Designing a minibinder against a CheW-like domain

An arginine in one of the target's loops offers both a positive charge and a backbone open to hydrogen bonding. Nearby, strands mix isoleucines and valines with glutamates. This is the site on a CheW-like domain-containing protein from Desulfitobacteriaceae that a 67-residue minibinder meets with its opening loop and first helix. Every structure and binding effect described here is computed, not measured.

Target sequence: MKQYIEFTLGHESYAIGIGYVREIIKPIKITKLVGAPEFIKGVSKVRNEVITIIDLHQKFNIDSAFCETGESRIIILDFNSENVGLIVDNVVEILESENLESLSSIIHFEIISEIVKLEDRIIPIMNLERLFSNEVTQWLNSE

Starting binder: QDLFGFDPEKYDSAKDYKLNFKLLYYKLRNEGSDLIDEFVEYMREYFEEYAPDYFDENFDDFLEELQ

Structure prediction before any mutation:
């Protein structure tokens, strides 16, 4: 049995394994960084830590730009000792499943390599290692 | 600060509490942690204090869902 957090970007669901997730919080003030890449929304302060906020809408070709609502959430990651969070349009549920399948034909297959099959839907699983390329990691470690 | 690091000001709704408690519960279970019973009592006290309406109506069902 493995567990995943299901979240949305626009109208599309995605999942990440709970082993990569520290906490889910409501949106807080995000301070924009001059000169940062487009996927860096900015930084926020959480419990005396500075967390870099990542916005994936453009990278996943979501038609609407991120627009904060009462359903919006930040998923604080526990990945490579980085202080990073994903801003998402909604967190749907935490899933428990054994029905994993490897797929090579799913949207942005460099980032999506597996799915979770449920009775009523199929949810792509993000590969965080592929999502955070050397460019992202280099930016997080600079300055 | 809380034993498990939860901050009610970071959350808007009972759904947020459920998601974060479910997240930590599964992690403790997956690790075989001996803190899981203590965490269940922490959740009970937390909901009773910060979401009493949810606690009165839903907590036992929520706990059964996890177990």
């Amino acid at each position: 049995m493995k567990q995943y957090i299901e979240f949305t970007l626009g109208h599309e669901s995605y999942a990440i394994g709970i082993g990569y997730v520290r906490e889910i919080i409501k949106p807080i003030k995000i301070t924009k960084l001059v000169g940062a890449p487009e996927f860096i929304k900015g930084v926020s302060k959480v419990r005396n830590e500075v967390i870099t906020i990542i916005d994936l809408h453009q990278k996943f070709n979501i038609d609407s730009a991120f627009c904060e609502t009462g359903e919006s959430r930040i998923i604080i990651l526990d990945f490579n000792s980085e202080n990073v969070g994903l801003i998402v349009d909604n967190v749907v549920e935490i899933l428990e499943s054994e029905n994993l399948e490897s797929l090579s034909s799913i949207i942005h297959f460099e980032i999506i390599s597996e799915i979770v099959k449920l009775e009523d839907r199929i949810i792509p699983i993000m590969n965080l290692e592929r999502l955070f390329s050397n460019e992202v990691t280099q930016w997080l470690n600079s300055e | 600060q809380d034993l498990f690091g939860f901050d009610p000001e970071k959350y808007d709704s009972a759904k947020d509490y459920k998601l974060n408690f479910k997240l930590l519960y599964y992690k403790l279970r997956n690790e075989g942690s001996d803190l899981i019973d203590e965490f269940v009592e922490y959740m009970r006290e937390y909901f009773e204090e910060y979401a009493p309406d949810y606690f009165d109506e839903n907590f036992d069902d929520f706990l059964e869902e996890l177990q």

All substitutions are in the binder. Each variant is made from the best design so far and compared with it.

What happens with Lys10Asp/Lys15Arg, in the opening loop and first helix?

Prediction: Binding is essentially unchanged, and the starting design stays. Asp10 gains a salt bridge with target Arg47 but sits near the like charge of target Glu23. Arg15 adds a backbone partner, target Val92, while binder Lys22 loses its hydrogen bond to target Ile94. Gains and losses may cancel.

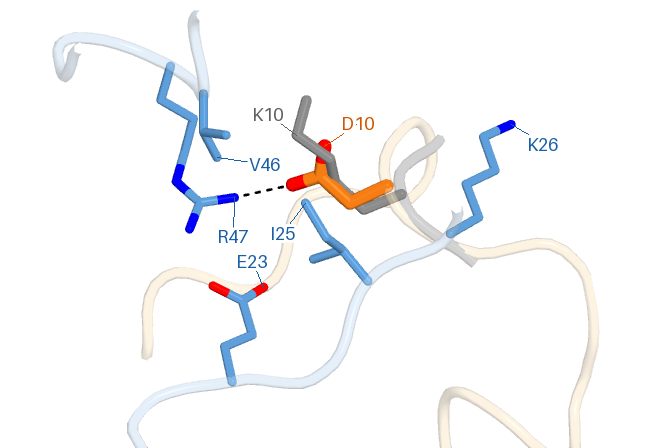
Lys10Asp near target Glu23, Lys26 and Arg47, with the old side chain gray, the new one orange and target residues blue. In every panel, a dashed line is a polar contact in that particular model; a bond that most other predictions lack is treated as absent in the text.

How does Lys22Tyr, in the first helix, fare?

Prediction: The modelled interaction gets weaker. Lys22 forms a salt bridge with target Glu93 and a hydrogen bond to the backbone of target Ile94. Tyrosine gives up both, and its new contacts with target Ile18 and Glu96 apparently do not compensate.

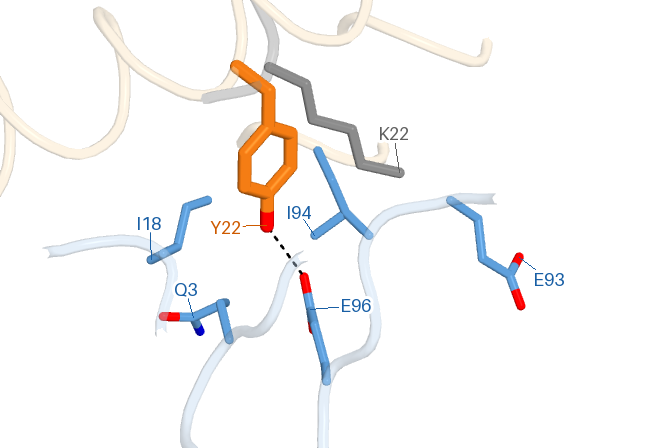
Lys22Tyr with target Ile18, Glu93, Ile94 and Glu96.

What does Gly5Asp do in the opening loop?

Prediction: It makes no appreciable difference and is not kept. Aspartate preserves the backbone hydrogen bond to target Arg47 and adds a salt bridge, though exposed charge pairs often yield little because water competes for them.

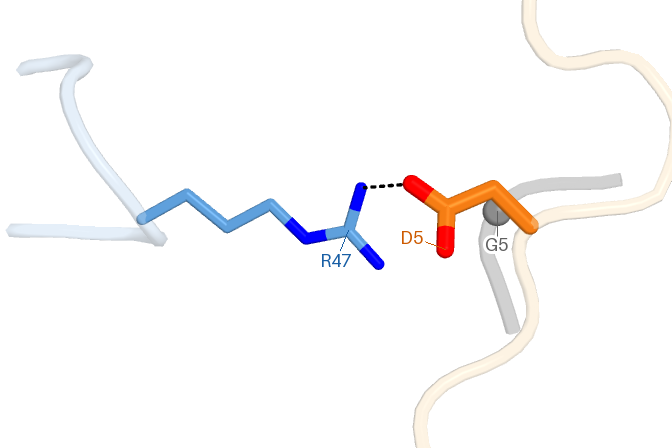
Gly5Asp beside target Arg47.

What about Lys15Arg/Tyr26Arg, both in the first helix?

Prediction: This pair is predicted to diminish binding greatly. Tyr26 rests against target Gln3, Ile94 and Glu96. Arginine there loses Ile94 and pairs with Glu96, which binder Arg29 no longer does. Arg15 meanwhile approaches the like charge of target Arg73. Losing the aromatic ring is a plausible cause, but neither substitution is tested alone.

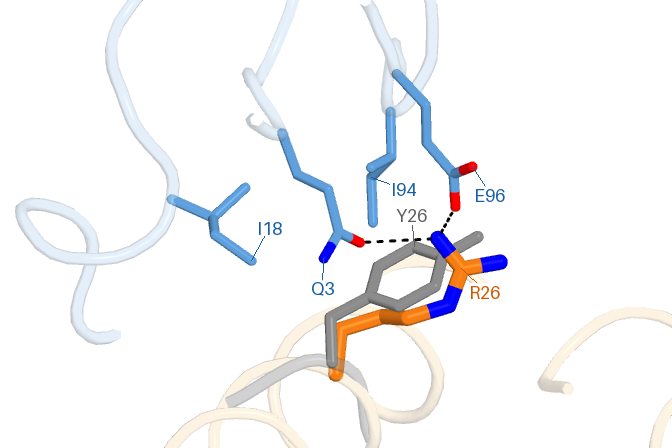
Tyr26Arg with target Gln3, Ile94 and Glu96.

How does the helix respond to Tyr26Gln/Lys27Trp?

Prediction: The modelled interaction gets much weaker, and the binder cannot be placed reliably. The variant removes the tyrosine ring along with a lysine that lies against target Ile18 and hydrogen-bonds to the backbone of target Val21. What the new side chains touch remains uncertain.

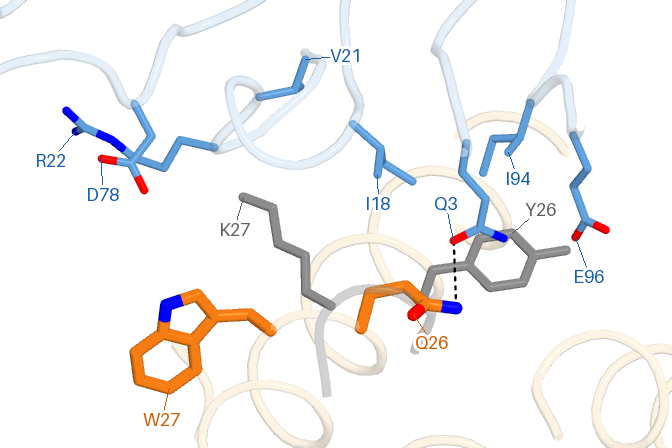
Tyr26Gln/Lys27Trp with target Gln3, Ile18, Val21 and Ile94.

What follows from Leu19Phe, in the first helix?

Prediction: Phenylalanine is predicted to diminish binding. It keeps leucine's contacts with target Val91 and Glu93 and adds Val92 and Ile94. The contacts do not explain the loss, though a rigid ring may fit this stretch of strand less comfortably.

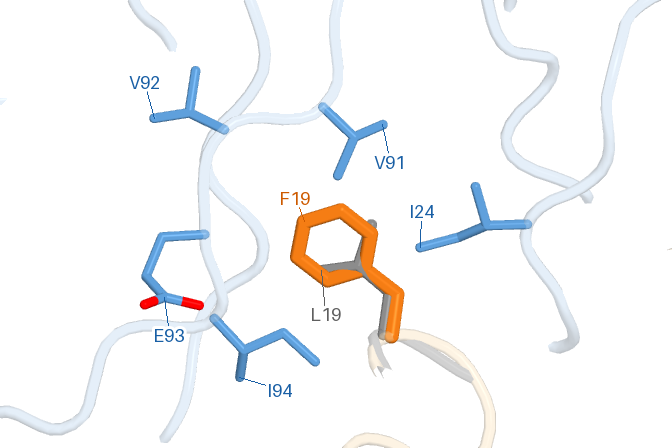
Leu19Phe against target Val91, Val92, Glu93 and Ile94.

And Asn20Phe/Leu23Phe, one helical turn apart?

Prediction: The interaction weakens in the model. Asn20 hydrogen-bonds to the backbone of target Ile24, whereas Phe20 finds no lasting partner. Phe23 extends beyond leucine's partners, target Ile18 and Val21, to Ile5, Arg22 and Ile94. Binder Tyr11 and Asp12 each lose a contact. The missing hydrogen bond or crowding could be responsible.

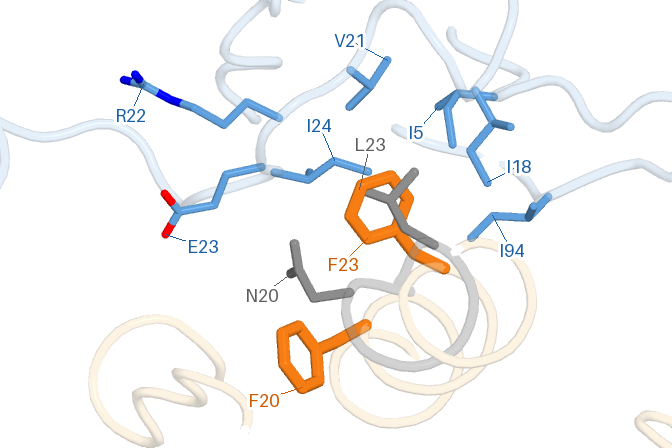
Asn20Phe/Leu23Phe with target Ile5, Ile18, Val21 and Ile24.

What is the effect of Phe6Trp/Leu23Lys, in the loop and helix?

Prediction: Expected binding falls sharply. Neither aromatic residue at position 6 engages the target consistently. Lys23 still touches target Ile18 and Val21, but placing a charge against these nonpolar side chains is probably costly. Binder Lys22 and Lys27 also each lose a contact.

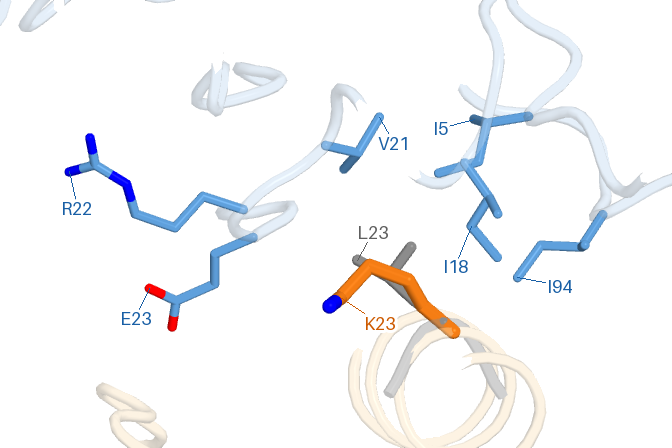
Leu23Lys with target Ile18 and Val21.

How does Lys22Asn compare?

Prediction: It is predicted to diminish binding. The shorter, neutral asparagine still touches target Ile94 but loses the hydrogen bond to its backbone and the salt bridge with target Glu93. Tyrosine loses the same two, suggesting that lysine's reach and charge matter here.

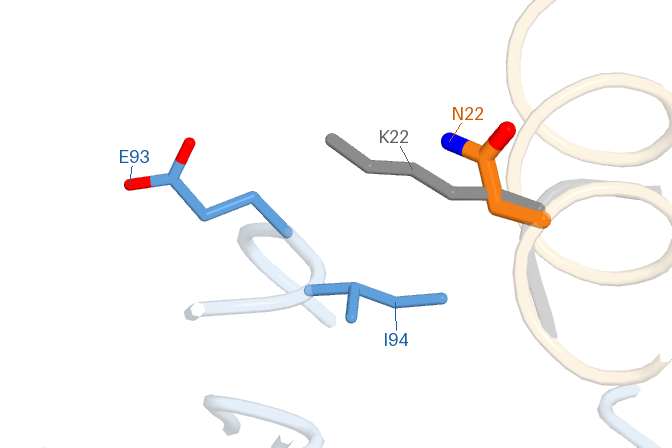
Lys22Asn with target Glu93 and Ile94.

What comes of Gly5Asp/Ala14Pro, in the loop and at the start of the first helix?

Prediction: The modelled interaction gets stronger, making this the best design so far. Asp5 trades glycine's backbone hydrogen bond to target Arg47 for a salt bridge. Position 14 has no stable target contact before or after. Since Gly5Asp alone changes little, proline probably contributes, perhaps by steadying the start of the helix.

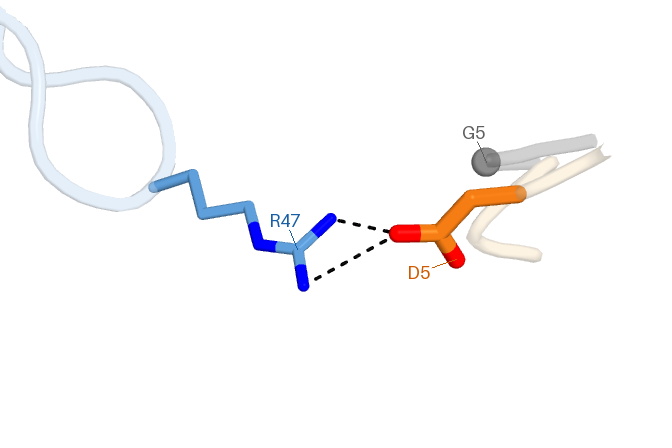
Gly5Asp with target Arg47.

Where does Tyr11Arg/Lys27Asp, in the loop and helix, lead?

Prediction: Modelled binding is far weaker, with no dependable placement of the binder. The variant removes the tyrosine that hydrogen-bonds to target Glu23 and the lysine that meets target Ile18 and Val21. Both variants that replace Lys27 lose a clear pose, although each carries a second substitution.

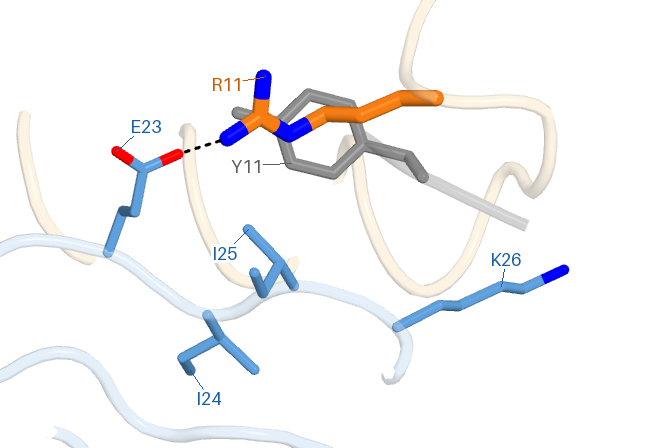
Tyr11Arg near target Glu23, Ile24, Ile25 and Lys26.

What does Lys10Tyr do in the loop?

Prediction: Tyrosine is predicted to boost binding and is carried forward. It gives up the salt bridge that Lys10 makes with target Glu23 in the best design so far, but keeps the contact with target Ile25 and the backbone pairing with target Lys26. It also reaches target Ile28, Val46 and Arg47, hydrogen-bonding to the arginine's backbone. The ring seems to cover a nonpolar patch that lysine and aspartate leave largely unused.

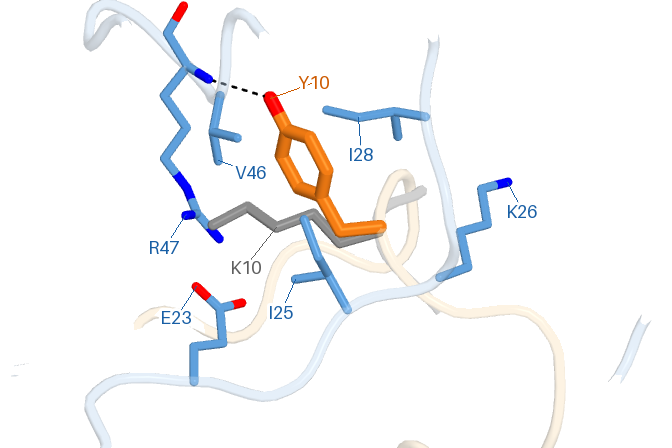
Lys10Tyr among target Ile25, Lys26, Ile28, Val46 and Arg47.

What about Glu9Val/Phe39Leu, in the loop and second helix?

Prediction: The modelled interaction strengthens, and both substitutions are kept. Val9 retains the backbone hydrogen bond to target Lys26, and position 39 holds no regular target contact either way. Binder Asp5 regains its backbone hydrogen bond to target Arg47. These small differences do not reveal which substitution helps, or why.

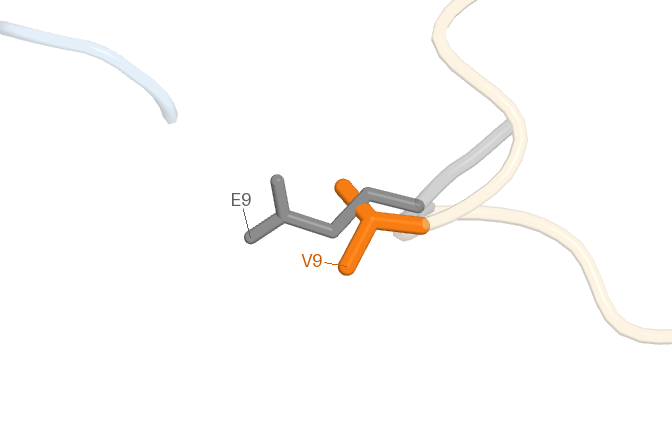
Glu9Val, with no target residue close enough to be drawn.

How does Ser13Ala/Leu19Met, in the loop and first helix, fare?

Prediction: The pair is predicted to diminish binding. Ser13 only grazes target Arg73, and alanine loses that touch. Methionine adds target Ile94 to leucine's contacts. Binder Tyr10 and Tyr11 gain contacts, but binder Val9 and Lys15 lose hydrogen bonds to target Lys26 and Val91, respectively, which may matter more.

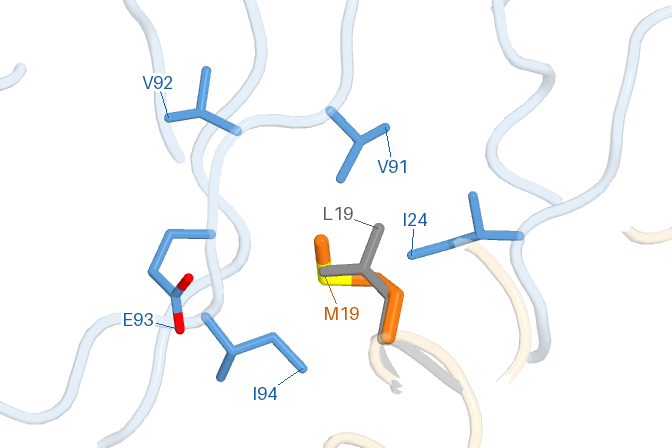
Leu19Met with target Val91, Glu93 and Ile94.

What happens with Asp12Gln/Asn20Gly, in the loop and helix?

Prediction: Computed binding declines. Gln12 still leans on target Lys26 but cannot form aspartate's salt bridge. Glycine loses the packing and hydrogen bond that Asn20 makes with target Ile24, and it may loosen the helix. Either substitution could account for the result.

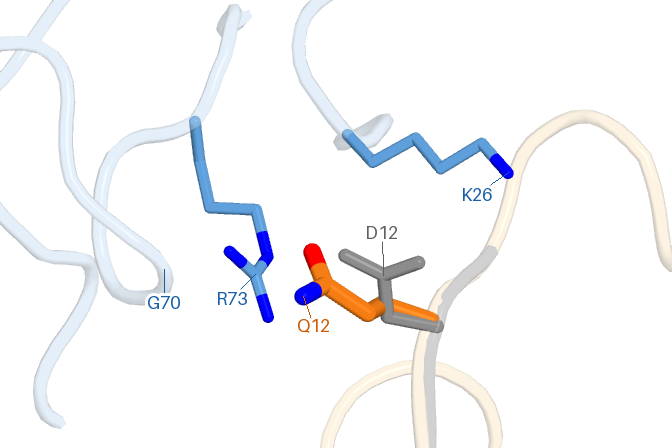
Asp12Gln near target Lys26, Gly70 and Arg73.

What is the effect of Leu19Ile/Arg29Lys, both in the first helix?

Prediction: Binding stays about level, so neither is kept. Isoleucine adds contacts with target Ile24 and Ile94, while Lys29 drops arginine's salt bridge with target Glu96. New links from binder Tyr26 to Glu96 and from binder Lys27 to target Asp78 may offset that loss.

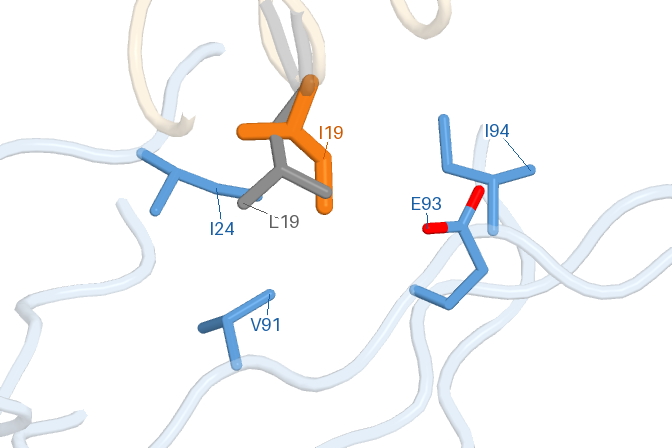
Leu19Ile with target Ile24, Val91, Glu93 and Ile94.

The best design overall carries Gly5Asp/Glu9Val/Lys10Tyr/Ala14Pro/Phe39Leu. It is predicted to bind far more strongly than the starting design, and its interface is modelled with confidence.

Final binder: QDLFDFDPVYYDSPKDYKLNFKLLYYKLRNEGSDLIDELVEYMREYFEEYAPDYFDENFDDFLEELQ

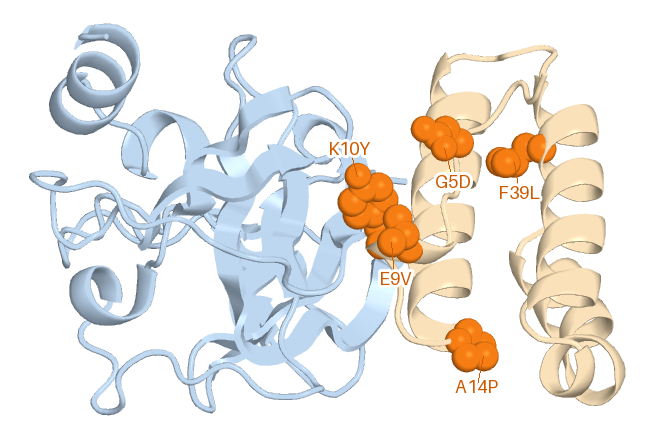
The final complex, with the target pale blue, the binder pale orange and side chains that differ from the start as orange spheres.

So what does this target want from a binder?

In the loop, the predictions most clearly favor tyrosine at position 10, against target Ile25, Val46 and Arg47, with its backbone paired to target Lys26. They also favor Asp5 with Pro14, and Val9 with Leu39, as pairs.

In the helix, they favor a long, positive side chain at 22 for target Glu93 and Ile94. Paired substitutions give less direct support for leucine at 23 against target Ile18 and Val21, tyrosine at 26 over target Ile94, and lysine at 27. The same holds for the polar links from binder Tyr11, Asp12 and Asn20 to target Glu23, Lys26 and Ile24, respectively. Position 19 appears to suit leucine or isoleucine.

The predictions argue against a phenylalanine ring at 19, a neutral replacement at 22 and, more tentatively, a charge at 23 or the loss of the ring at 26. Extra contacts are no guarantee here, especially when existing hydrogen bonds are lost along the way.